# An antibody Fv against a bacterial EndoU protein

The target is an EndoU nuclease domain-containing protein from Orbaceae bacteria. Its site spans strands and loops, mixing acidic and basic side chains with exposed aromatic rings.

Target sequence: MDSKIRDPNIRVDKWIGDADVNGVQKGYISVRDPATGKWYKKEAETMFFPEHWSKRQTEMEIKSAFKNSKPHPQYKERWQGTSFSGLKMEGYYKKPNGTGATAWPMYKGNDK

Starting Fv: VH: QVQLQESGPGLVKPSETLSLTCTVSGFSISNNYWHWVRQAPGKGLEWLGVIRRGGTTKYNTPFTSRLTISVDTSKNQFSLKLSSVTAADTAVYYCARRDRDSLDHWGQGTLVTVSS VL: EIVLTQSPDFQSVTPKEKVTITCRASQSVFIYLHWYQQKPDQSPKLLIKHANVLESGIPSRFSGSGSGTDFTLTINSLEAEDAATYYCQQGLVSPLTFGQGTKLEIK

Co-folded model of the target and the binder:
């Protein structure tokens, strides 16, 4: 839920600021419970991988970032890595493949 | 390491305004979301509201007319003002940082008693 | 608003026992359910985020499971220091809400 490309159960309600230099965006979304069809505004912002990345490219980028990752310096349950295209991202060790929104790009991670 | 510390008067008279400040150290206040949560003596936790990066706020429904959360980036602080207080507002008040969608750092809390 | 109902409200337990606390949401919160421990006169401490991700520094005897509306916090071998009140909290929608709490005491 924290990072999605396309999903019929996800709707972007508002973008927060501009895309960064790598095309990472963040915004507020609504999620639909597929069992009931009801939409709920998610309180926390959601990070999006660059819009031009296909689902396949996004999966390959996440795998590459994790393969060369290090433990997060502050949060031991997280990894930090840089994908082969140079995008910095984080995720949880329990779900290293990024399934279920367990990997997310770092907004302005390459800036400053 | 991130630390949060509440400060403000521990006693407030009914009908007056409760005013608290949370001082953040070890992290820039501009980069995150900042919450207030309270706990009446012997009771559970009650979320009051949040100020987001960018300055927008969201308040819990019972407090929308009385609550103001603001930020002072130059002092690395955010603040709570709760107007027209009654004895029902007696509680320990916590400030907290959100990491993604959970509250990972909390201040130690400050008891505010509303009494004449 | 999303109501979180914990069970039980109170439990007196012997050290080394397995403890299970449940939290039921009035509507789906997907995986955005978090658990906090609060010891007397202390602030809450994040234990588990996103249903089953242990916060850094939390002992491995704590675990969480569930998604949607039904969630469980498990303490696999209770220690004396685990005597506390435990809260679930949903982080999906505003207003953010907490369960009513589960108080654990040591026999």

All structures here are computed rather than measured, and every verdict on binding is a prediction drawn from a modeled interface. Numbering is sequential along each chain, and antibody residues are marked heavy or light. Each candidate is made from and compared with the reference, the best design so far.

## Around the target's Glu43 and Glu77

Which way does predicted affinity move with heavy R98N and light E55L? Heavy Arg98 forms a salt bridge with target Glu43 and rests against Ala44, while light Glu55 sits near the like-charged target Glu77.

It stays about level. Heavy Asn98 makes no lasting contact and light Leu55 only grazes Glu77. Heavy Lys58 now pairs with Glu43, which may offset the lost bridge.

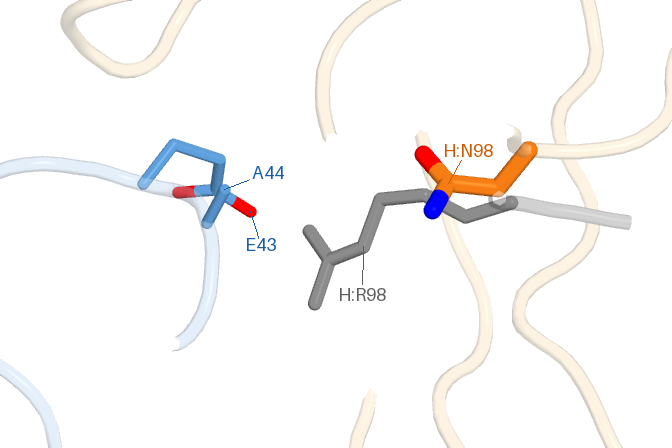
Heavy R98N is shown with the old side chain in gray, the new one in orange, and target Glu43 and Ala44 in blue. These views use one predicted model apiece and draw its polar contacts as dashes; some don't hold up in repeat predictions, and the text doesn't count them.

Do heavy R98K and light L92D leave modeled binding better or worse? Heavy Arg98 pairs with target Glu43, while light Leu92 lies against target Lys42 and shares a backbone hydrogen bond with Glu43.

Far worse. The complex cannot be modeled reliably, so contacts offer no explanation and neither mutation can be singled out.

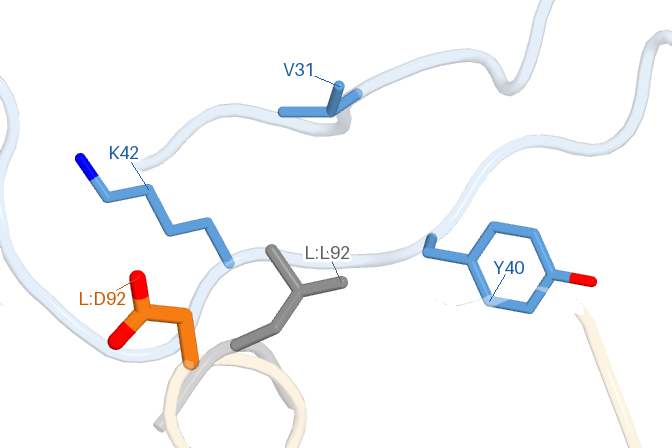
Light L92D is shown with target Val31, Tyr40 and Lys42.

Is heavy D104E with light N52S expected to enhance affinity, reduce it or be neutral? Heavy Asp104 only brushes target Tyr75, as light Asn52 does target Lys94.

Roughly neutral. Heavy Glu104 approaches the negative target Glu77, light Ser52 skims target Lys95 and Pro96, and heavy Tyr33 loses its hydrogen bond to target Tyr28. Both mutated positions seem peripheral enough to tolerate these changes.

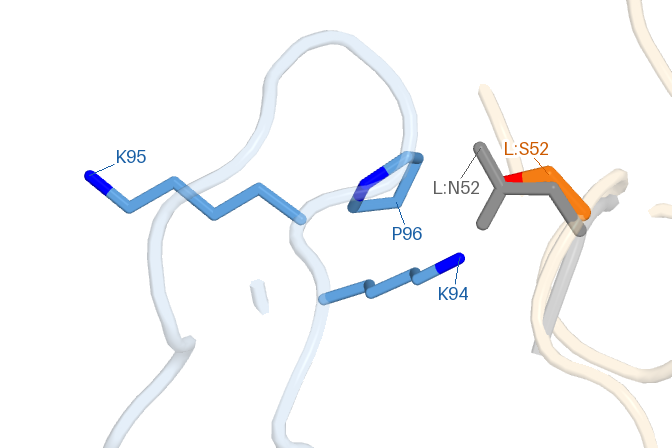
Light N52S is shown with target Lys94, Lys95 and Pro96.

Do heavy R52K and light S94D raise, lower or preserve predicted binding? Both original residues hold target Glu43, heavy Arg52 by a salt bridge and light Ser94 by a hydrogen bond.

They lower it sharply, and no dependable pose emerges. Aspartate may repel Glu43, and lysine may fail to reproduce arginine's broad hydrogen-bonding tip.

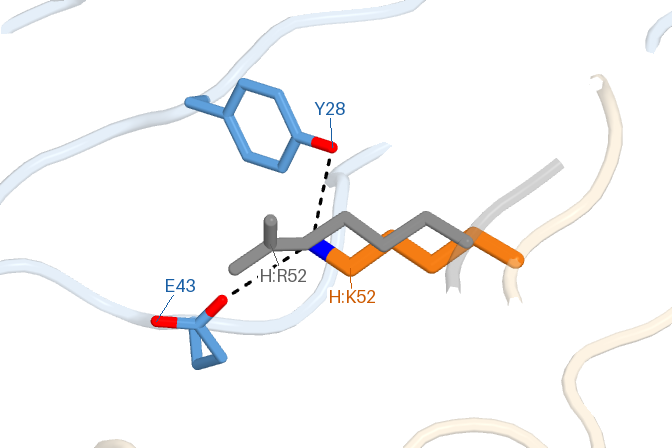
Heavy R52K is shown with target Tyr28 and Glu43.

Is it true that light V53I and E55D would impair recognition? Light Val53 rests against target Glu77 and Tyr92, and light Glu55 lies near Glu77.

No, recognition is predicted to improve, and this candidate becomes the reference. Light Ile53 keeps both contacts and reaches target Lys94, while light Ser56 gains a hydrogen bond to the backbone of target Lys76. Light Asp55 remains near Glu77. Fuller packing or the shorter acid could be responsible.

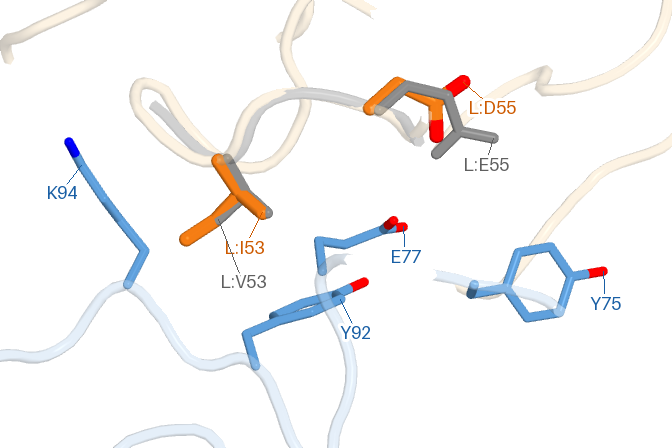
Light V53I and E55D are shown with target Tyr75, Glu77, Tyr92 and Lys94.

## Loop positions outside the contact surface

In which direction do heavy I29V and G54T move computed affinity? Neither heavy Ile29 nor heavy Gly54 touches the target consistently.

Upward, and both are carried forward. The new residues make no stable contact either, so contacts do not explain the gain. An effect on loop shape is possible.

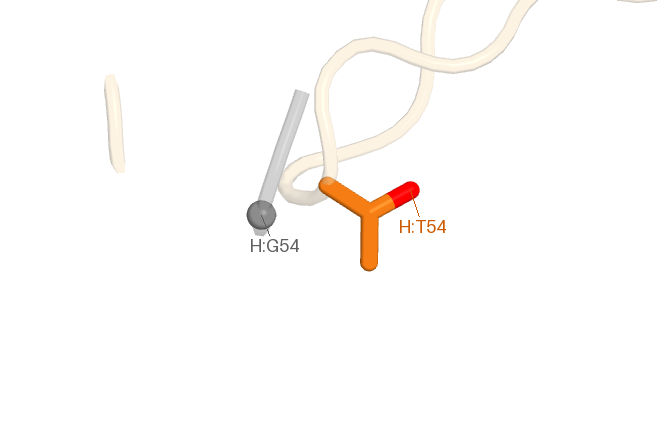
Heavy G54T is shown, with no target residue near enough to draw.

Is predicted binding better or worse with light I31S? Light Ile31, in CDR-L1, has no regular partner on the target.

Better, so the mutation joins the reference. Light Ser31 also lacks a partner, leaving the cause unclear, although a small polar residue may suit this loop better than a hydrophobic one.

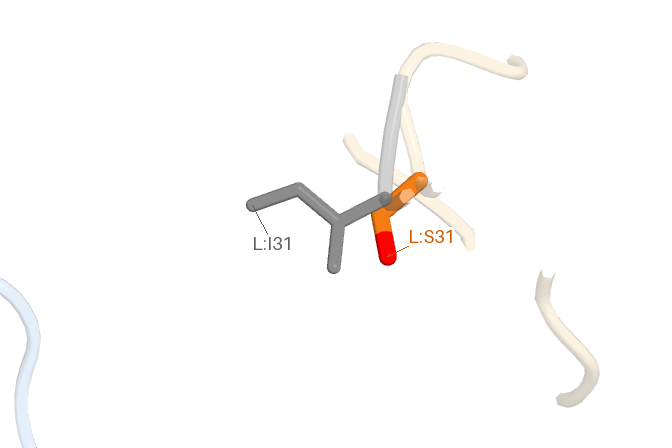
Light I31S is shown, with no target residue within drawing range.

## The light chain at the target's Glu77 and Tyr92

Would you class light K49I with D55I as affinity-enhancing, reducing or neutral? Light Lys49, a framework residue, bridges to target Glu77 and leans on Tyr92, but sits near the positive target Arg78. Light Asp55 is close to Glu77.

Neutral in the prediction, so the reference stands. Light Ile49 keeps only the Tyr92 contact, light Ile55 hardly reaches Glu77, and light Ser56 settles against target Lys76. Removing two like-charge pairings may balance the lost salt bridge.

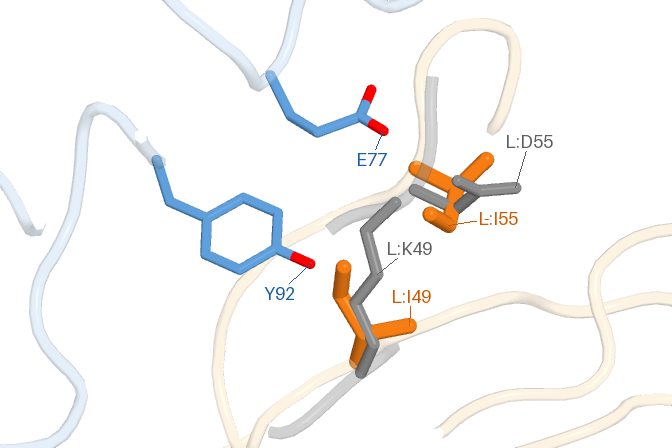
Light K49I and D55I are shown with target Glu77 and Tyr92.

Is modeled binding raised, lowered or preserved by light K49F and V93K? Light Lys49 engages target Glu77 and Tyr92, and light Val93 sits against target Tyr40.

It is greatly lowered, with no trustworthy structure to inspect. Since the candidate with light Ile49 holds level, losing lysine alone seems an insufficient reason. The bulky ring or the new charge near Tyr40 may be to blame.

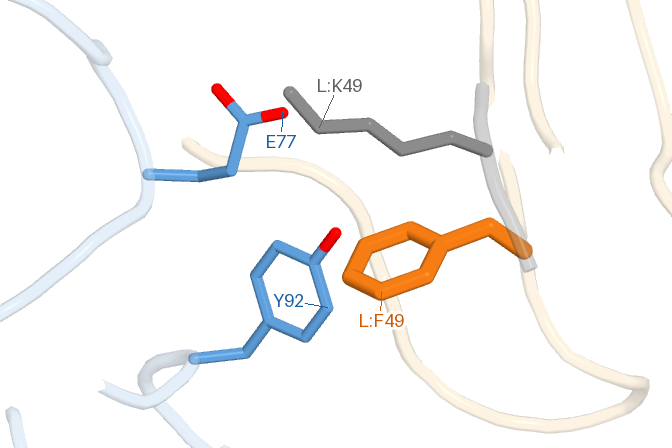
Light K49F is shown with target Glu77 and Tyr92.

## The target's Lys42 to Glu45 loop and the wider site

Is it fair to say that heavy Y33W would impair recognition? Heavy Tyr33 hydrogen-bonds to target Tyr28 and Glu45 and lies against the latter.

Yes, the predicted loss is large. Heavy Trp33 touches target Tyr28, Glu43, Ala44 and Glu45 but makes neither hydrogen bond. Its larger ring probably fits this polar spot poorly, and new hydrogen bonds elsewhere, to target Tyr75 and Tyr92, do not compensate.

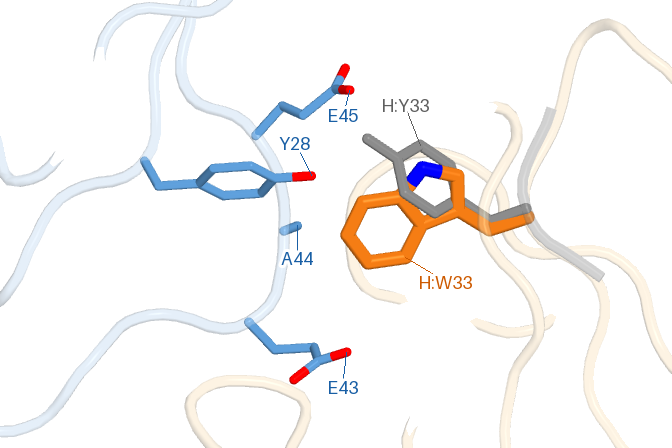
Heavy Y33W is shown with target Tyr28, Glu43, Ala44 and Glu45.

Where does expected affinity go with heavy R97Y and light Y32L? Heavy Arg97 hydrogen-bonds to target Tyr75, and light Tyr32 lies along target Lys42.

Downward. Each replacement only grazes its partner, and heavy Tyr33 trades its hold on the target's Glu45 side chain for a backbone bond. Light Phe30 also loses contact with target Asp33. This loosening may outweigh new hydrogen bonds from CDR-L2.

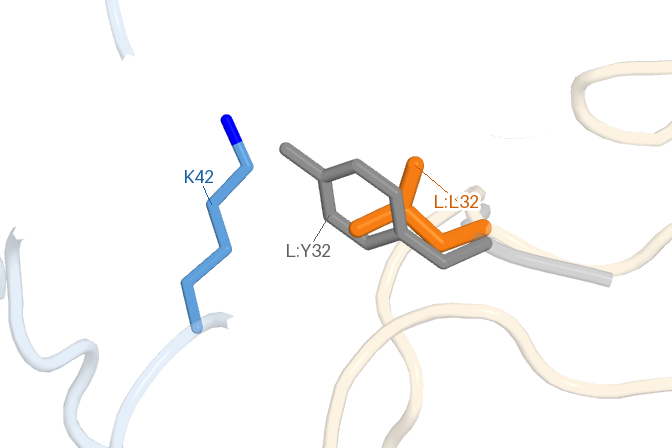
Light Y32L is shown with target Lys42.

Does the Fv bind better or worse in the model with heavy R52M and light I53D? Heavy Arg52 pairs with target Glu43, and light Ile53 contacts target Glu77, Tyr92 and Lys94.

Much worse. The binding arrangement is uncertain, but chemistry suggests two causes: methionine cannot form a salt bridge, and aspartate brings negative charge toward Glu77.

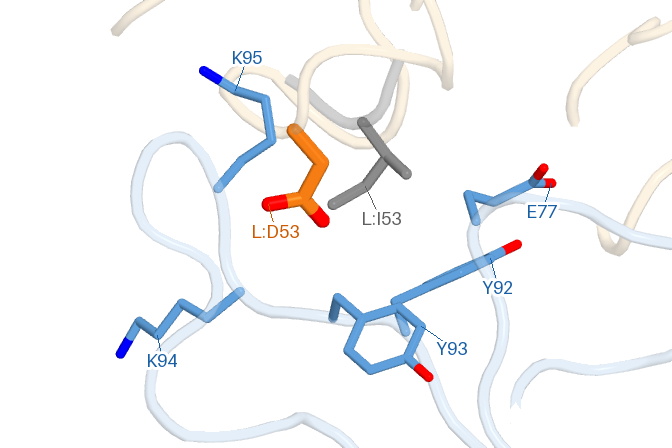
Light I53D is shown with target Glu77, Tyr92, Tyr93, Lys94 and Lys95.

Is heavy V50K with light I53H enhancing, reducing or neutral for predicted affinity? Heavy Val50 just reaches target Glu43, while light Ile53 nestles among target Glu77, Tyr92 and Lys94.

Strongly reducing. Heavy Lys50 bridges to Glu43, but heavy Arg52 loses its own bridge and heavy Tyr33 lets go of target Glu45. Light His53 merely skims target Tyr92, Tyr93 and Thr102. The lysine appears to displace an existing partner, while the histidine may cost useful packing.

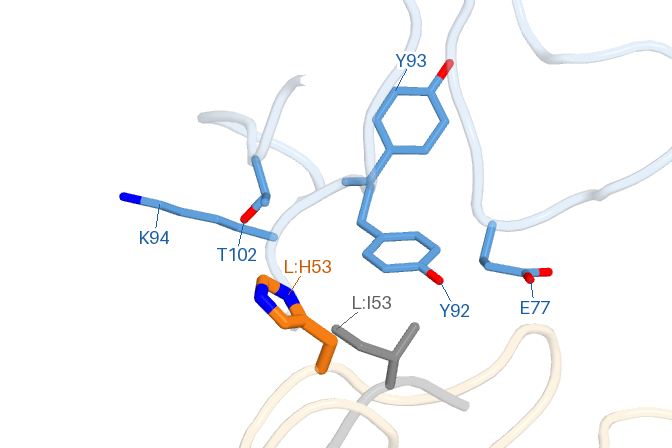
Light I53H is shown with target Glu77, Tyr92, Tyr93, Lys94 and Thr102.

Do heavy Y33D and light D55E raise, lower or preserve computed binding? Heavy Tyr33 bonds to target Tyr28 and Glu45, and light Asp55 neighbors target Glu77.

They raise it, and both enter the reference. Heavy Asp33 has no persistent target contact, and the restored light Glu55 stays near Glu77. Elsewhere, heavy Arg52 meets target Tyr28, heavy Arg98 meets target Ala44, and heavy Asp101 bridges to target Lys42, although light Ser94 loses its bond to target Glu43. A smaller residue at heavy 33 may let its neighbors close in, consistent with tryptophan's result, but its effect is not isolated.

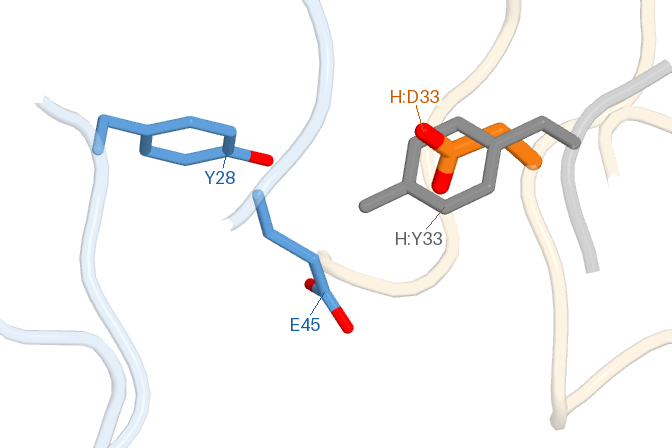
Heavy Y33D is shown with target Tyr28 and Glu45.

Would heavy T56G impair recognition? Heavy Thr56, in CDR-H2, has no sustained contact with the target.

No, predicted recognition stays about the same, and the reference is kept. Glycine makes no lasting contact either, suggesting that this side chain contributes little.

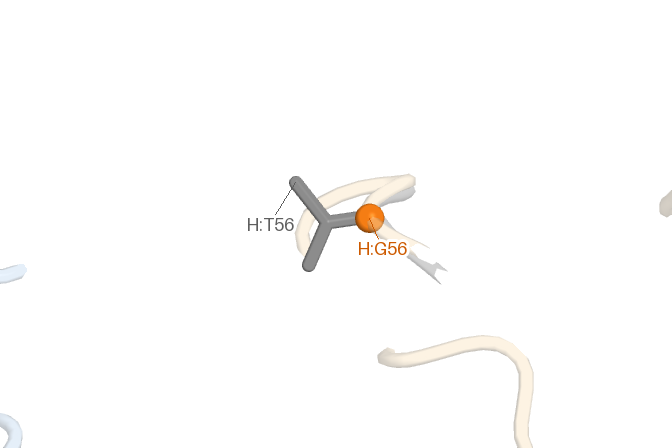
Heavy T56G is shown, with no target residue close enough to appear.

## The whole interface

The best design carries heavy I29V, Y33D and G54T with light I31S and V53I. Its predicted binding is far better than the starting Fv's, and its interface is modeled with confidence.

Its sequence: VH: QVQLQESGPGLVKPSETLSLTCTVSGFSVSNNDWHWVRQAPGKGLEWLGVIRRTGTTKYNTPFTSRLTISVDTSKNQFSLKLSSVTAADTAVYYCARRDRDSLDHWGQGTLVTVSS VL: EIVLTQSPDFQSVTPKEKVTITCRASQSVFSYLHWYQQKPDQSPKLLIKHANILESGIPSRFSGSGSGTDFTLTINSLEAEDAATYYCQQGLVSPLTFGQGTKLEIK

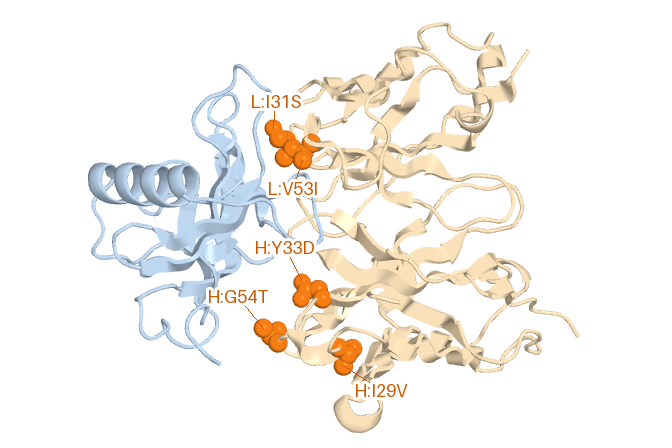
The final complex shows the target in pale blue and the Fv in pale orange, with side chains that differ from the start as orange spheres.

The predictions favor arginines around the target's acidic loop, with heavy Arg52 and Arg98 at Glu43 and heavy Arg53 at Glu45. Heavy Asp99, Arg100 and Asp101 add complementary charges for target Arg78, Asp2 and Lys42, respectively.

On the light chain, they favor aromatic and aliphatic packing: Phe30, Leu92 and Val93 around target Tyr40, Tyr32 on target Lys42, and Ile53 on target Glu77 and Tyr92. Away from direct contact, they prefer light Ser31 and the pairing of heavy Val29 with Thr54. Heavy Asp33 is favored in combination with light Glu55.

The clearest thing to avoid is tryptophan at heavy 33. Paired mutations also argue, less directly, against replacing heavy Arg52, adding lysine at heavy 50, placing acids at light 92 or 94, putting aspartate or histidine at light 53, or combining light Phe49 with Lys93.